# Editing a minibinder against a lipocalin-like protein

A phenylalanine on a β-strand, with a valine and a tyrosine nearby, marks this site on the target, a bacterial lipocalin-like domain-containing protein. The binder is a helical minibinder of 67 residues. Every structure and binding effect here is computed, not measured.

Target sequence: MTQTLRFKQSSHLDPALSDPATRTLNADKLIGRWVNTNSETQGIAEIVIQRDGEEFCVSAAGVGADCPIAWPPTRARVLANLEEEAGQRAVALAATFEFGFMTAETYLRINKGVLVIVLFSTFRDGSGRSNYVNREFYYRQQ

Starting binder: SLEEKMLIYMIKEMHKNRSLLKTMSFAEIVEAGLISFKNVNFTKEEFLEFVKGFDPEEFFGDDFDFQ

The predicted pose of the binder on its target:
């Protein structure tokens, strides 16, 4: 008798999230213009999340020496948070920004009304800069 | 919600007071009267209760650092 290998979580999977034929993930709660809670940030000052047809796009304004550095609109993948709490179905967005000299991988979610970014920065310009990860926190502009 | 407004205000004020956070907890900064409540719709007492019940490591993560 051959044992079937199963993922630990298979009996707890939400069919609305796991069945390819019926699954939908709605990130509409993330739509908005989000401003960095740190007014002195040296990273991303503002994030814009919008719907583009059936998809979501992320763009941003980075801090520059003279003027903002544009992070152009980039398609985002919608992901489900498998650690779901009662009464809440959390979703996240993932978007990768390619600047040639570096790649910025972003993960975006709302926690208690605050947009949280996790940013992975990878450099390939020969500058000797360390690759790094950091987190920043944003509030919805009214 | 009021809790979300207090959370946002706490984060903003922690950034503004990052030098004091090197020697004081944020709750101590609030208790010392160093946070203004003139432009918010909650009291010092409400805010302090929120701050004391807040777990910064759970929300901000292990590598959170106010520059």
């Amino acid at each position: 008798m051959t044992q079937t290998l199963r993922f630990k979580q298979s009996s707890h999977l939400d069919p609305a999230l796991s069945d390819p034929a019926t699954r939908t993930l709605n990130a509409d709660k993330l739509i908005g213009r989000w401003v960095n809670t740190n007014s002195e940030t040296q990273g991303i000052a503002e994030i814009v999340i919008q719907r583009d047809g059936e998809e979501f796009c992320v763009s941003a304004a980075g801090v520059g020496a003279d003027c903002p550095i544009a992070w152009p609109p980039t398609r985002a993948r919608v992901l489900a948070n498998l650690e779901e709490e009662a009464g809440q179905r959390a979703v996240a967005l993932a978007a990768t920004f390619e600047f040639g000299f570096m790649t910025a991988e972003t993960y975006l979610r709302i926690n208690k009304g605050v947009l949280v970014i996790v940013l992975f920065s990878t450099f390939r310009d020969g500058s000797g800069r360390s690759n790094y990860v950091n987190r920043e926190f944003y509030y919805r502009q009214q | 919600s009021l809790e979300e407004k207090m959370l946002i205000y706490m984060i903003k004020e922690m950034h503004k007071n990052r030098s004091l956070l090197k020697t004081m907890s944020f709750a101590e900064i609030v208790e010392a009267g160093l946070i203004s409540f003139k432009n918010v719709n909650f009291t010092k007492e409400e805010f302090l209760e929120f701050v004391k019940g807040f777990d910064p490591e759970e929300f901000f993560g292990d590598d959170f650092d106010f520059q």

Each variant is made from the baseline, the best design so far, and compared with it. Residues belong to the binder unless assigned to the target.

## 1. I8F/H15K

How does I8F/H15K affect binding strength?

Prediction: Binding strength decreases sharply. In the baseline, helix 1 sets Ile8 against target Tyr139 and His15 against target Thr37 and Asn38. The variant cannot be placed reliably and is dropped. A ring may crowd position 8, though losing His15 could also matter.

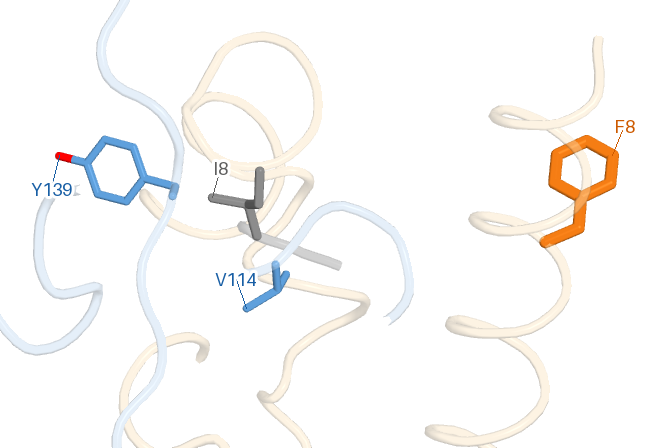
I8F overlaid on the earlier pose, with the old side chain gray, the new one orange, and target Val114 and Tyr139 blue. These views use one predicted model apiece and draw its polar contacts as dashes; the description keeps to bonds found in a majority of the models.

## 2. S1D/I8V/E57K

Would S1D/I8V/E57K be a gain or a loss for binding?

Prediction: A gain, and this becomes the baseline. Val8, one carbon smaller than isoleucine, keeps the nonpolar contact with target Tyr139. Positions 1 and 57 make no lasting target contact before or after, so the source of the gain is unclear.

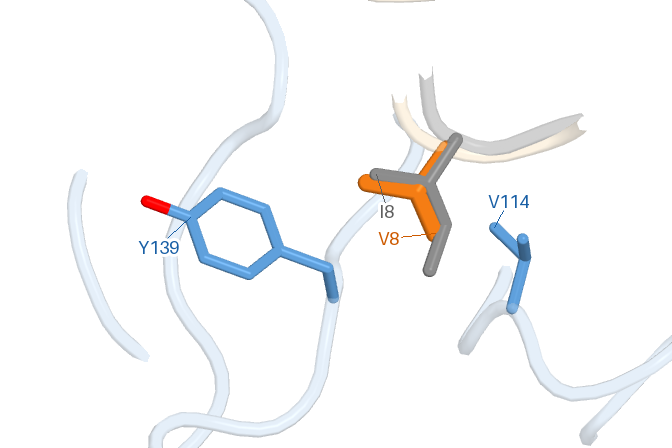
I8V beside target Val114 and Tyr139.

## 3. E4Q/F59R

What does E4Q/F59R do to binding?

Prediction: It greatly impairs binding, and the baseline stays. Glu4 in helix 1 rests on target Gly113, while Phe59 in helix 4 nestles among target Asn111, Lys112, Val114 and Phe137. No dependable complex emerges, plausibly because arginine brings positive charge into a partly nonpolar patch beside a lysine.

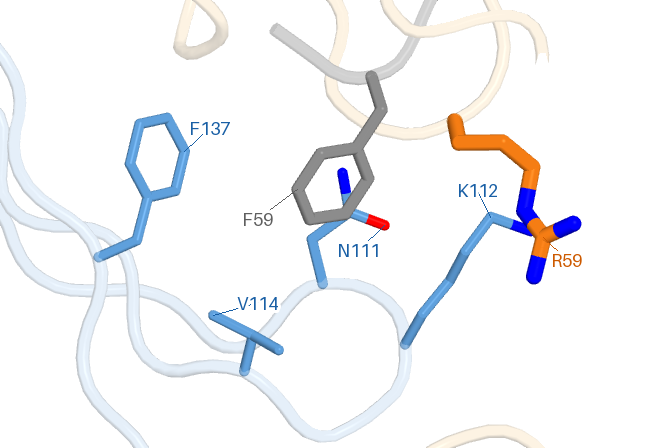
F59R overlaid on the earlier pose, with target Asn111, Lys112, Val114 and Phe137.

## 4. E4R/K12A/F64H

Is E4R/K12A/F64H better, worse or the same as the baseline?

Prediction: Far worse, so it is discarded. Besides altering Glu4, it shortens Lys12, which lies along target Thr37 and Tyr139, and puts a more polar ring where loop residue Phe64 meets target Phe137. Lost nonpolar contact may explain why its placement is uncertain.

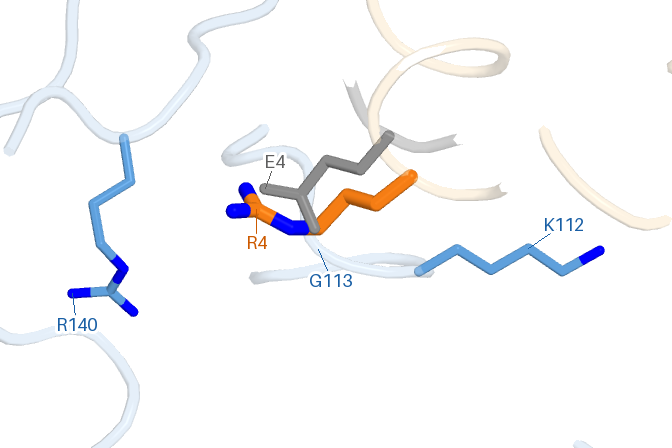
E4R near target Lys112, Gly113 and Arg140.

## 5. K12M/F60V

Does K12M/F60V improve complementarity at the interface?

Prediction: No, binding worsens severely, and neither edit is kept. Phe60 in helix 4 leans on target Phe137 and hydrogen-bonds through its backbone to target Arg135. The variant finds no convincing fit. Valine may be too short to replace the ring, although methionine also removes Lys12's charge.

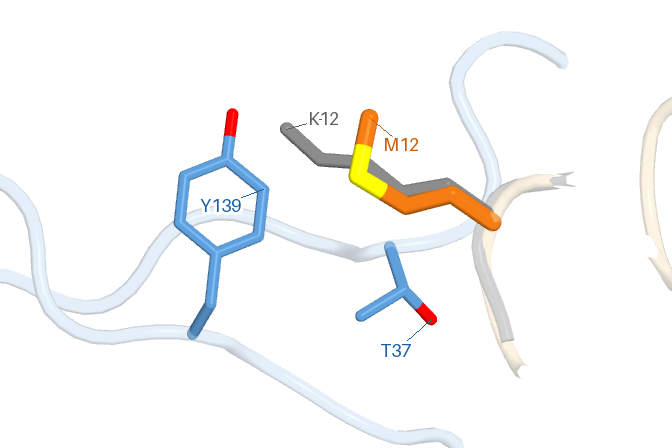
K12M beside target Thr37 and Tyr139.

## 6. E49K/P56F

Would E49K/P56F hurt the binder's grip on the target?

Prediction: No, it would improve it, and both edits join the baseline. Neither position, in helices 3 and 4 respectively, steadily touches the target before or after. The effect may come through the binder's own fold or charge.

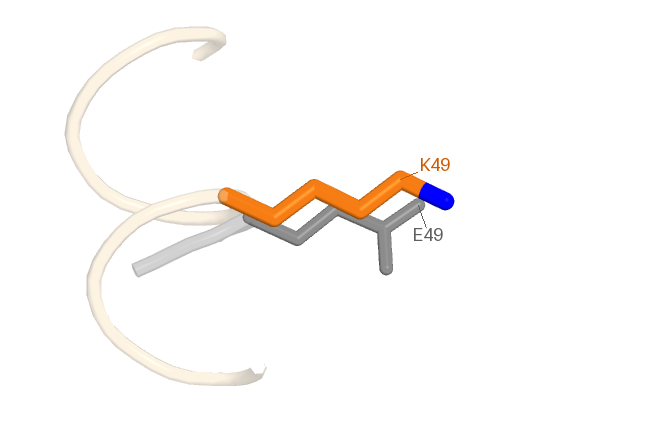
E49K, with no target residue close enough to draw.

## 7. E58Y/F64M

What is the impact of E58Y/F64M on binding strength?

Prediction: Binding strength falls steeply, so the baseline stands. Phe64 lies against target Arg135 and Phe137, whereas Met64 holds on to neither. Position 58 merely trades a glancing contact with target Lys112 for one with target Asn111, making the lost flat ring the likelier cause.

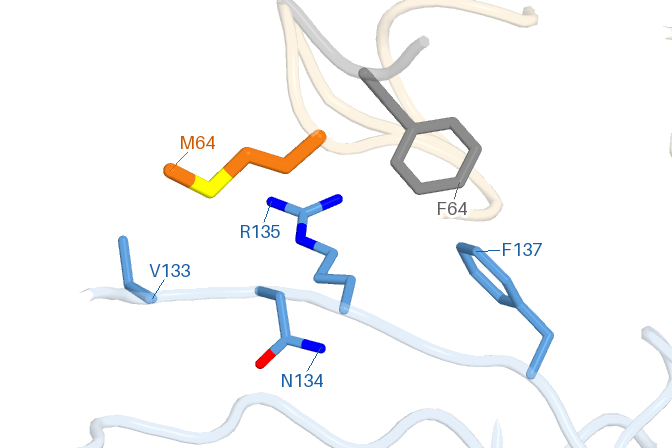
F64M with target Val133, Asn134, Arg135 and Phe137.

## 8. V8Y/E58Y

Is V8Y/E58Y a gain or a loss for binding?

Prediction: A large loss, and it is set aside. Val8 contacts target Tyr139 and Glu58 only grazes target Lys112, but with two tyrosines the binder has no clear docking position. Crowding at position 8 would fit variant 1, though E58Y also appears in variant 7.

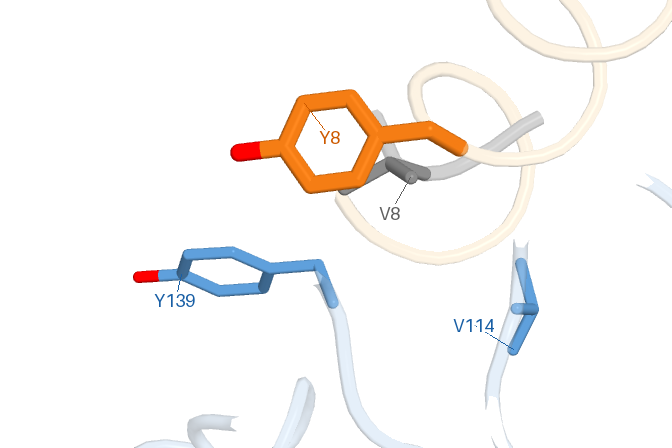
V8Y beside target Val114 and Tyr139.

## 9. S36D/Q67N

What does S36D/Q67N do to binding?

Prediction: It enhances binding and becomes the baseline. One edit adds a negative charge and the other shortens an amide side chain. Both lie in loops that make no steady target contact at these positions, so contacts do not explain the gain.

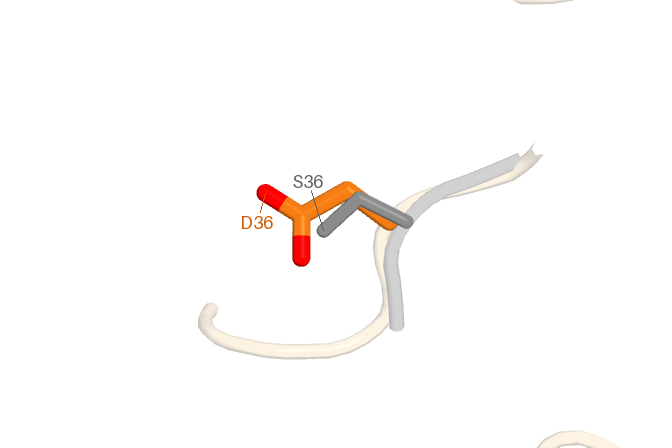
S36D, with no target residue within drawing range.

## 10. R18Y/F59T

Does R18Y/F59T bind better, worse or the same as the baseline?

Prediction: Far worse, and it is dropped. Tyr18 in helix 1 loses Arg18's salt bridge to target Glu40. Thr59 still touches target Lys112 and gains a backbone hydrogen bond to target Asn111, but no longer reaches target Val114 or Phe137.

The interface seems to shift in response. Phe60 picks up target Asn111 and Val114, and His15 hydrogen-bonds to target Thr37. Meanwhile, target Arg135 loses its hydrogen bond with Phe60 and its salt bridge with Asp63.

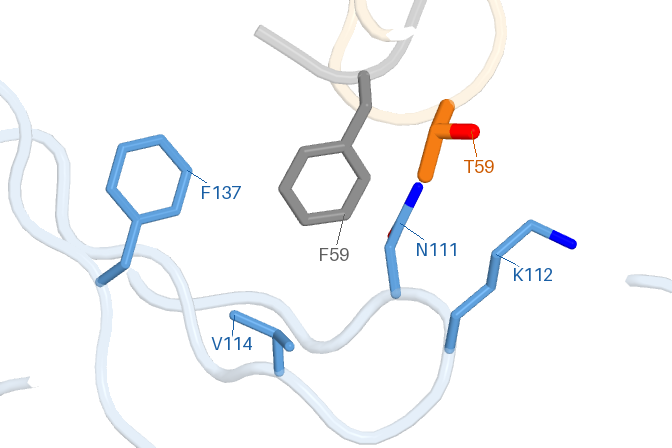
F59T among target Asn111, Lys112, Val114 and Phe137.

## 11. F59Q/F60Q

Does F59Q/F60Q make the interface more complementary?

Prediction: No, binding worsens greatly, leaving the baseline in place. Both rings contact target Phe137, and Phe59 also covers target Val114. With glutamines, no reliable binding mode appears, probably because polar amides cover this greasy surface poorly.

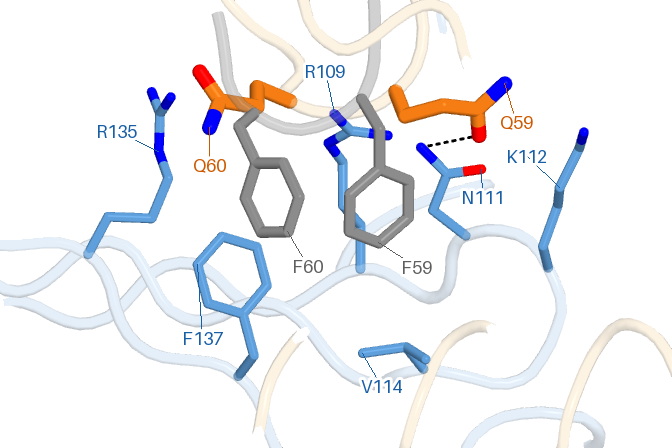
F59Q/F60Q with target residues including Val114, Arg135 and Phe137.

## 12. I11E/F59W

Would I11E/F59W hurt the binder's grip?

Prediction: Yes, it would weaken binding drastically, so neither edit stays. Ile11 in helix 1 sits on target Thr37, Val114 and Phe137, where glutamate would probably bury a charge. Tryptophan may also be too large for Phe59's niche. The modelled complex is too uncertain to separate these possibilities.

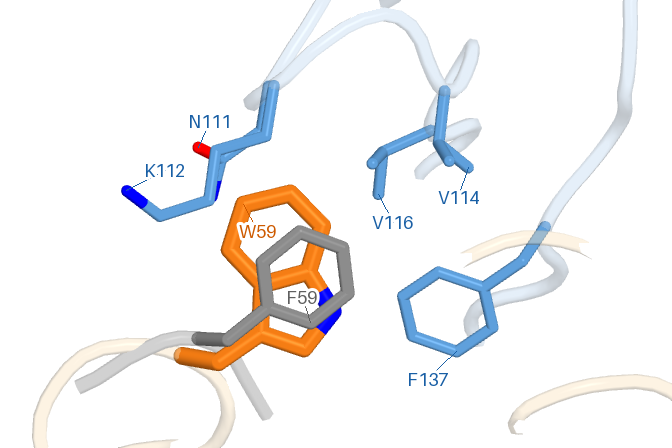
F59W overlaid on the earlier pose, with target Asn111, Lys112, Val114, Val116 and Phe137.

## 13. L7F/K12E/R18H

How does L7F/K12E/R18H change binding strength?

Prediction: Binding strength decreases greatly, and the baseline holds. Along helix 1, the edits enlarge Leu7 against target Lys112 and Val114, reverse Lys12's charge beside target Tyr139, and remove the arginine paired with target Glu40. Any of these could account for the lack of a credible pose.

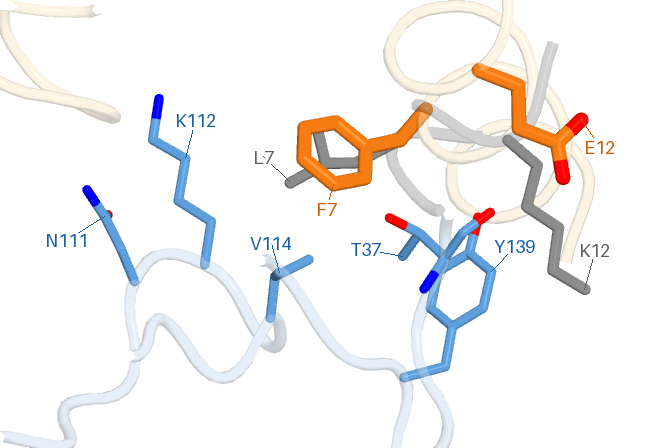
L7F/K12E with target Thr37, Asn111, Lys112, Val114 and Tyr139.

## 14. E4L/G61S

Would E4L/G61S be a gain or a loss?

Prediction: Neither one, and it is not adopted. Leu4 touches target Gly113 as glutamate does, suggesting that this contact needs no charge. In a loop, Ser61 turns glycine's faint contact with target Arg135 into a hydrogen bond, without evident net benefit.

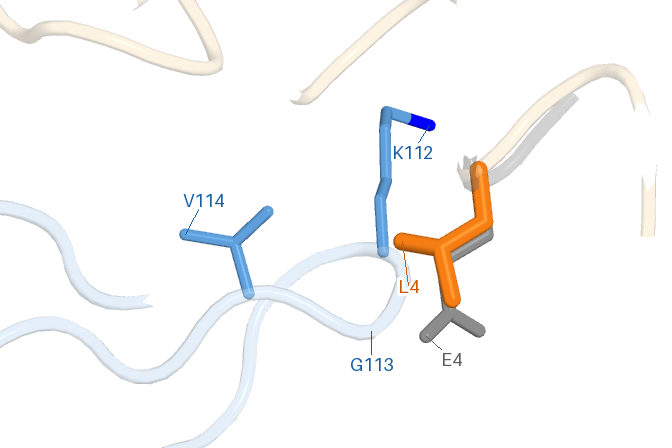
E4L near target Lys112, Gly113 and Val114.

## 15. E4K/F54Y

What happens to binding with E4K/F54Y?

Prediction: It is badly impaired, and the variant is discarded. Glu4 meets target Gly113, and loop residue Phe54 just brushes target Lys112. The variant has no trustworthy placement. Lys4 might repel that target lysine, or Tyr54's hydroxyl might disturb the binder's own packing.

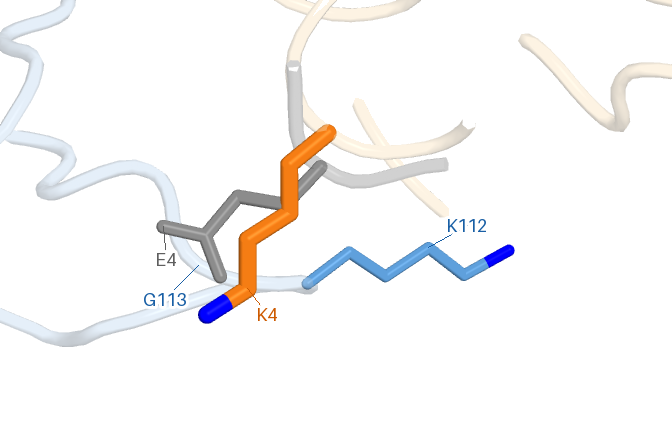
E4K beside target Lys112 and Gly113.

## 16. E31K/A32K/K52E

Is E31K/A32K/K52E better, worse or the same for binding?

Prediction: About the same, so the baseline remains. These positions in helices 2 and 3 have no persistent target contact in either design, which may be why their charge changes are tolerated.

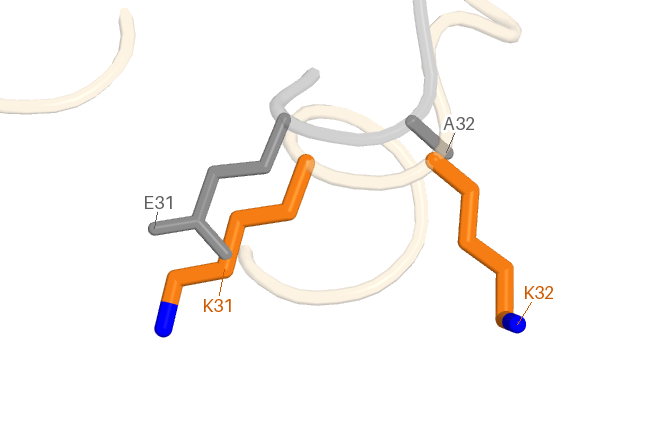
E31K/A32K, with no target residue near enough to show.

## 17. E4Q/L7E/F54V

Does E4Q/L7E/F54V improve the fit to the target?

Prediction: No, binding becomes much worse, and the edits are dropped. The binder cannot be docked with confidence. Glutamate seems ill suited to Leu7's nonpolar contact with target Val114, although neutralizing Glu4 and shrinking Phe54 may contribute.

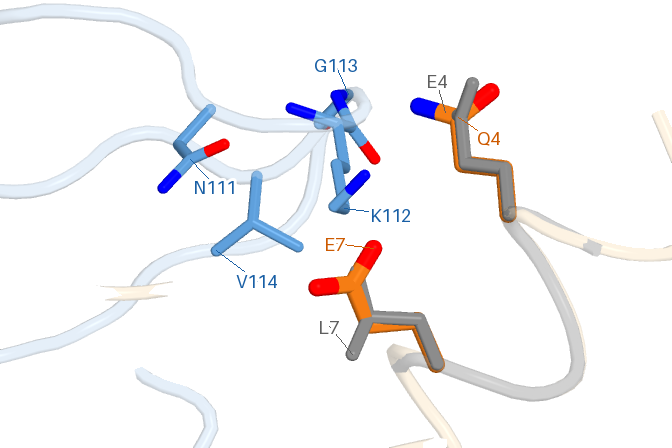
E4Q/L7E overlaid on the earlier pose, with target Asn111, Lys112, Gly113 and Val114.

## 18. E4R/K49E

Would E4R/K49E hurt the binder's hold on the target?

Prediction: Yes, it would weaken binding, so the baseline is kept. Arg4 retains the contact with target Gly113, and position 49 still has no steady partner, so contacts offer no explanation. Positive charge near target Lys112 may be unfavorable, or undoing E49K may surrender some of variant 6's gain.

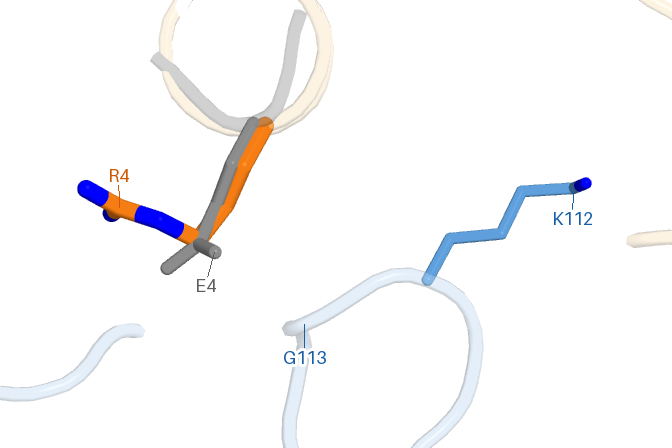
E4R beside target Lys112 and Gly113.

## Which design is best overall?

Variant 9, carrying S1D/I8V/S36D/E49K/P56F/E57K/Q67N, is predicted to bind far better than the start, with a confidently modelled interface.

Final binder: DLEEKMLVYMIKEMHKNRSLLKTMSFAEIVEAGLIDFKNVNFTKEEFLKFVKGFDFKEFFGDDFDFN

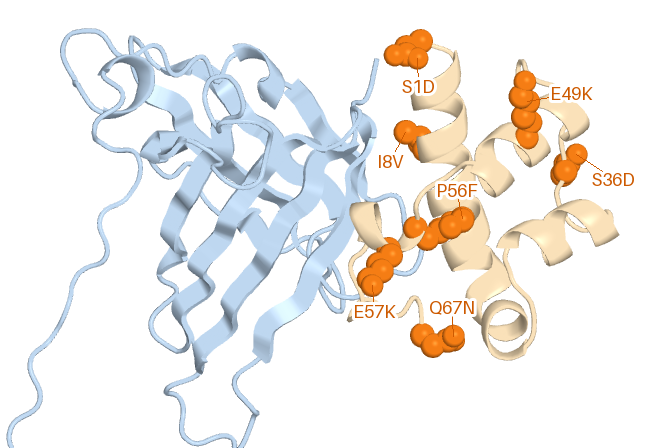
The final complex, with the target pale blue, the binder pale orange and side chains that differ from the start as orange spheres.

## What does this target want from a binder?

The predictions favor nonpolar cover for target Val114, Phe137 and Tyr139. Phenylalanines at 59, 60 and 64 gather around target Phe137, while helix 1 supplies aliphatic Leu7, Ile11 and a compact Val8. Around them, the favored design keeps Lys12 and His15 against target Thr37, with salt bridges from Arg18 to target Glu40 and from Asp63 to target Arg135.

They disfavor aromatic rings at 8, acids at 7 or 11, positive charge at 4, and the tested replacements for those three phenylalanines. Because every variant combines edits, these preferences are inferences. The predicted gains all preserve the core contacts and mostly change residues away from the interface.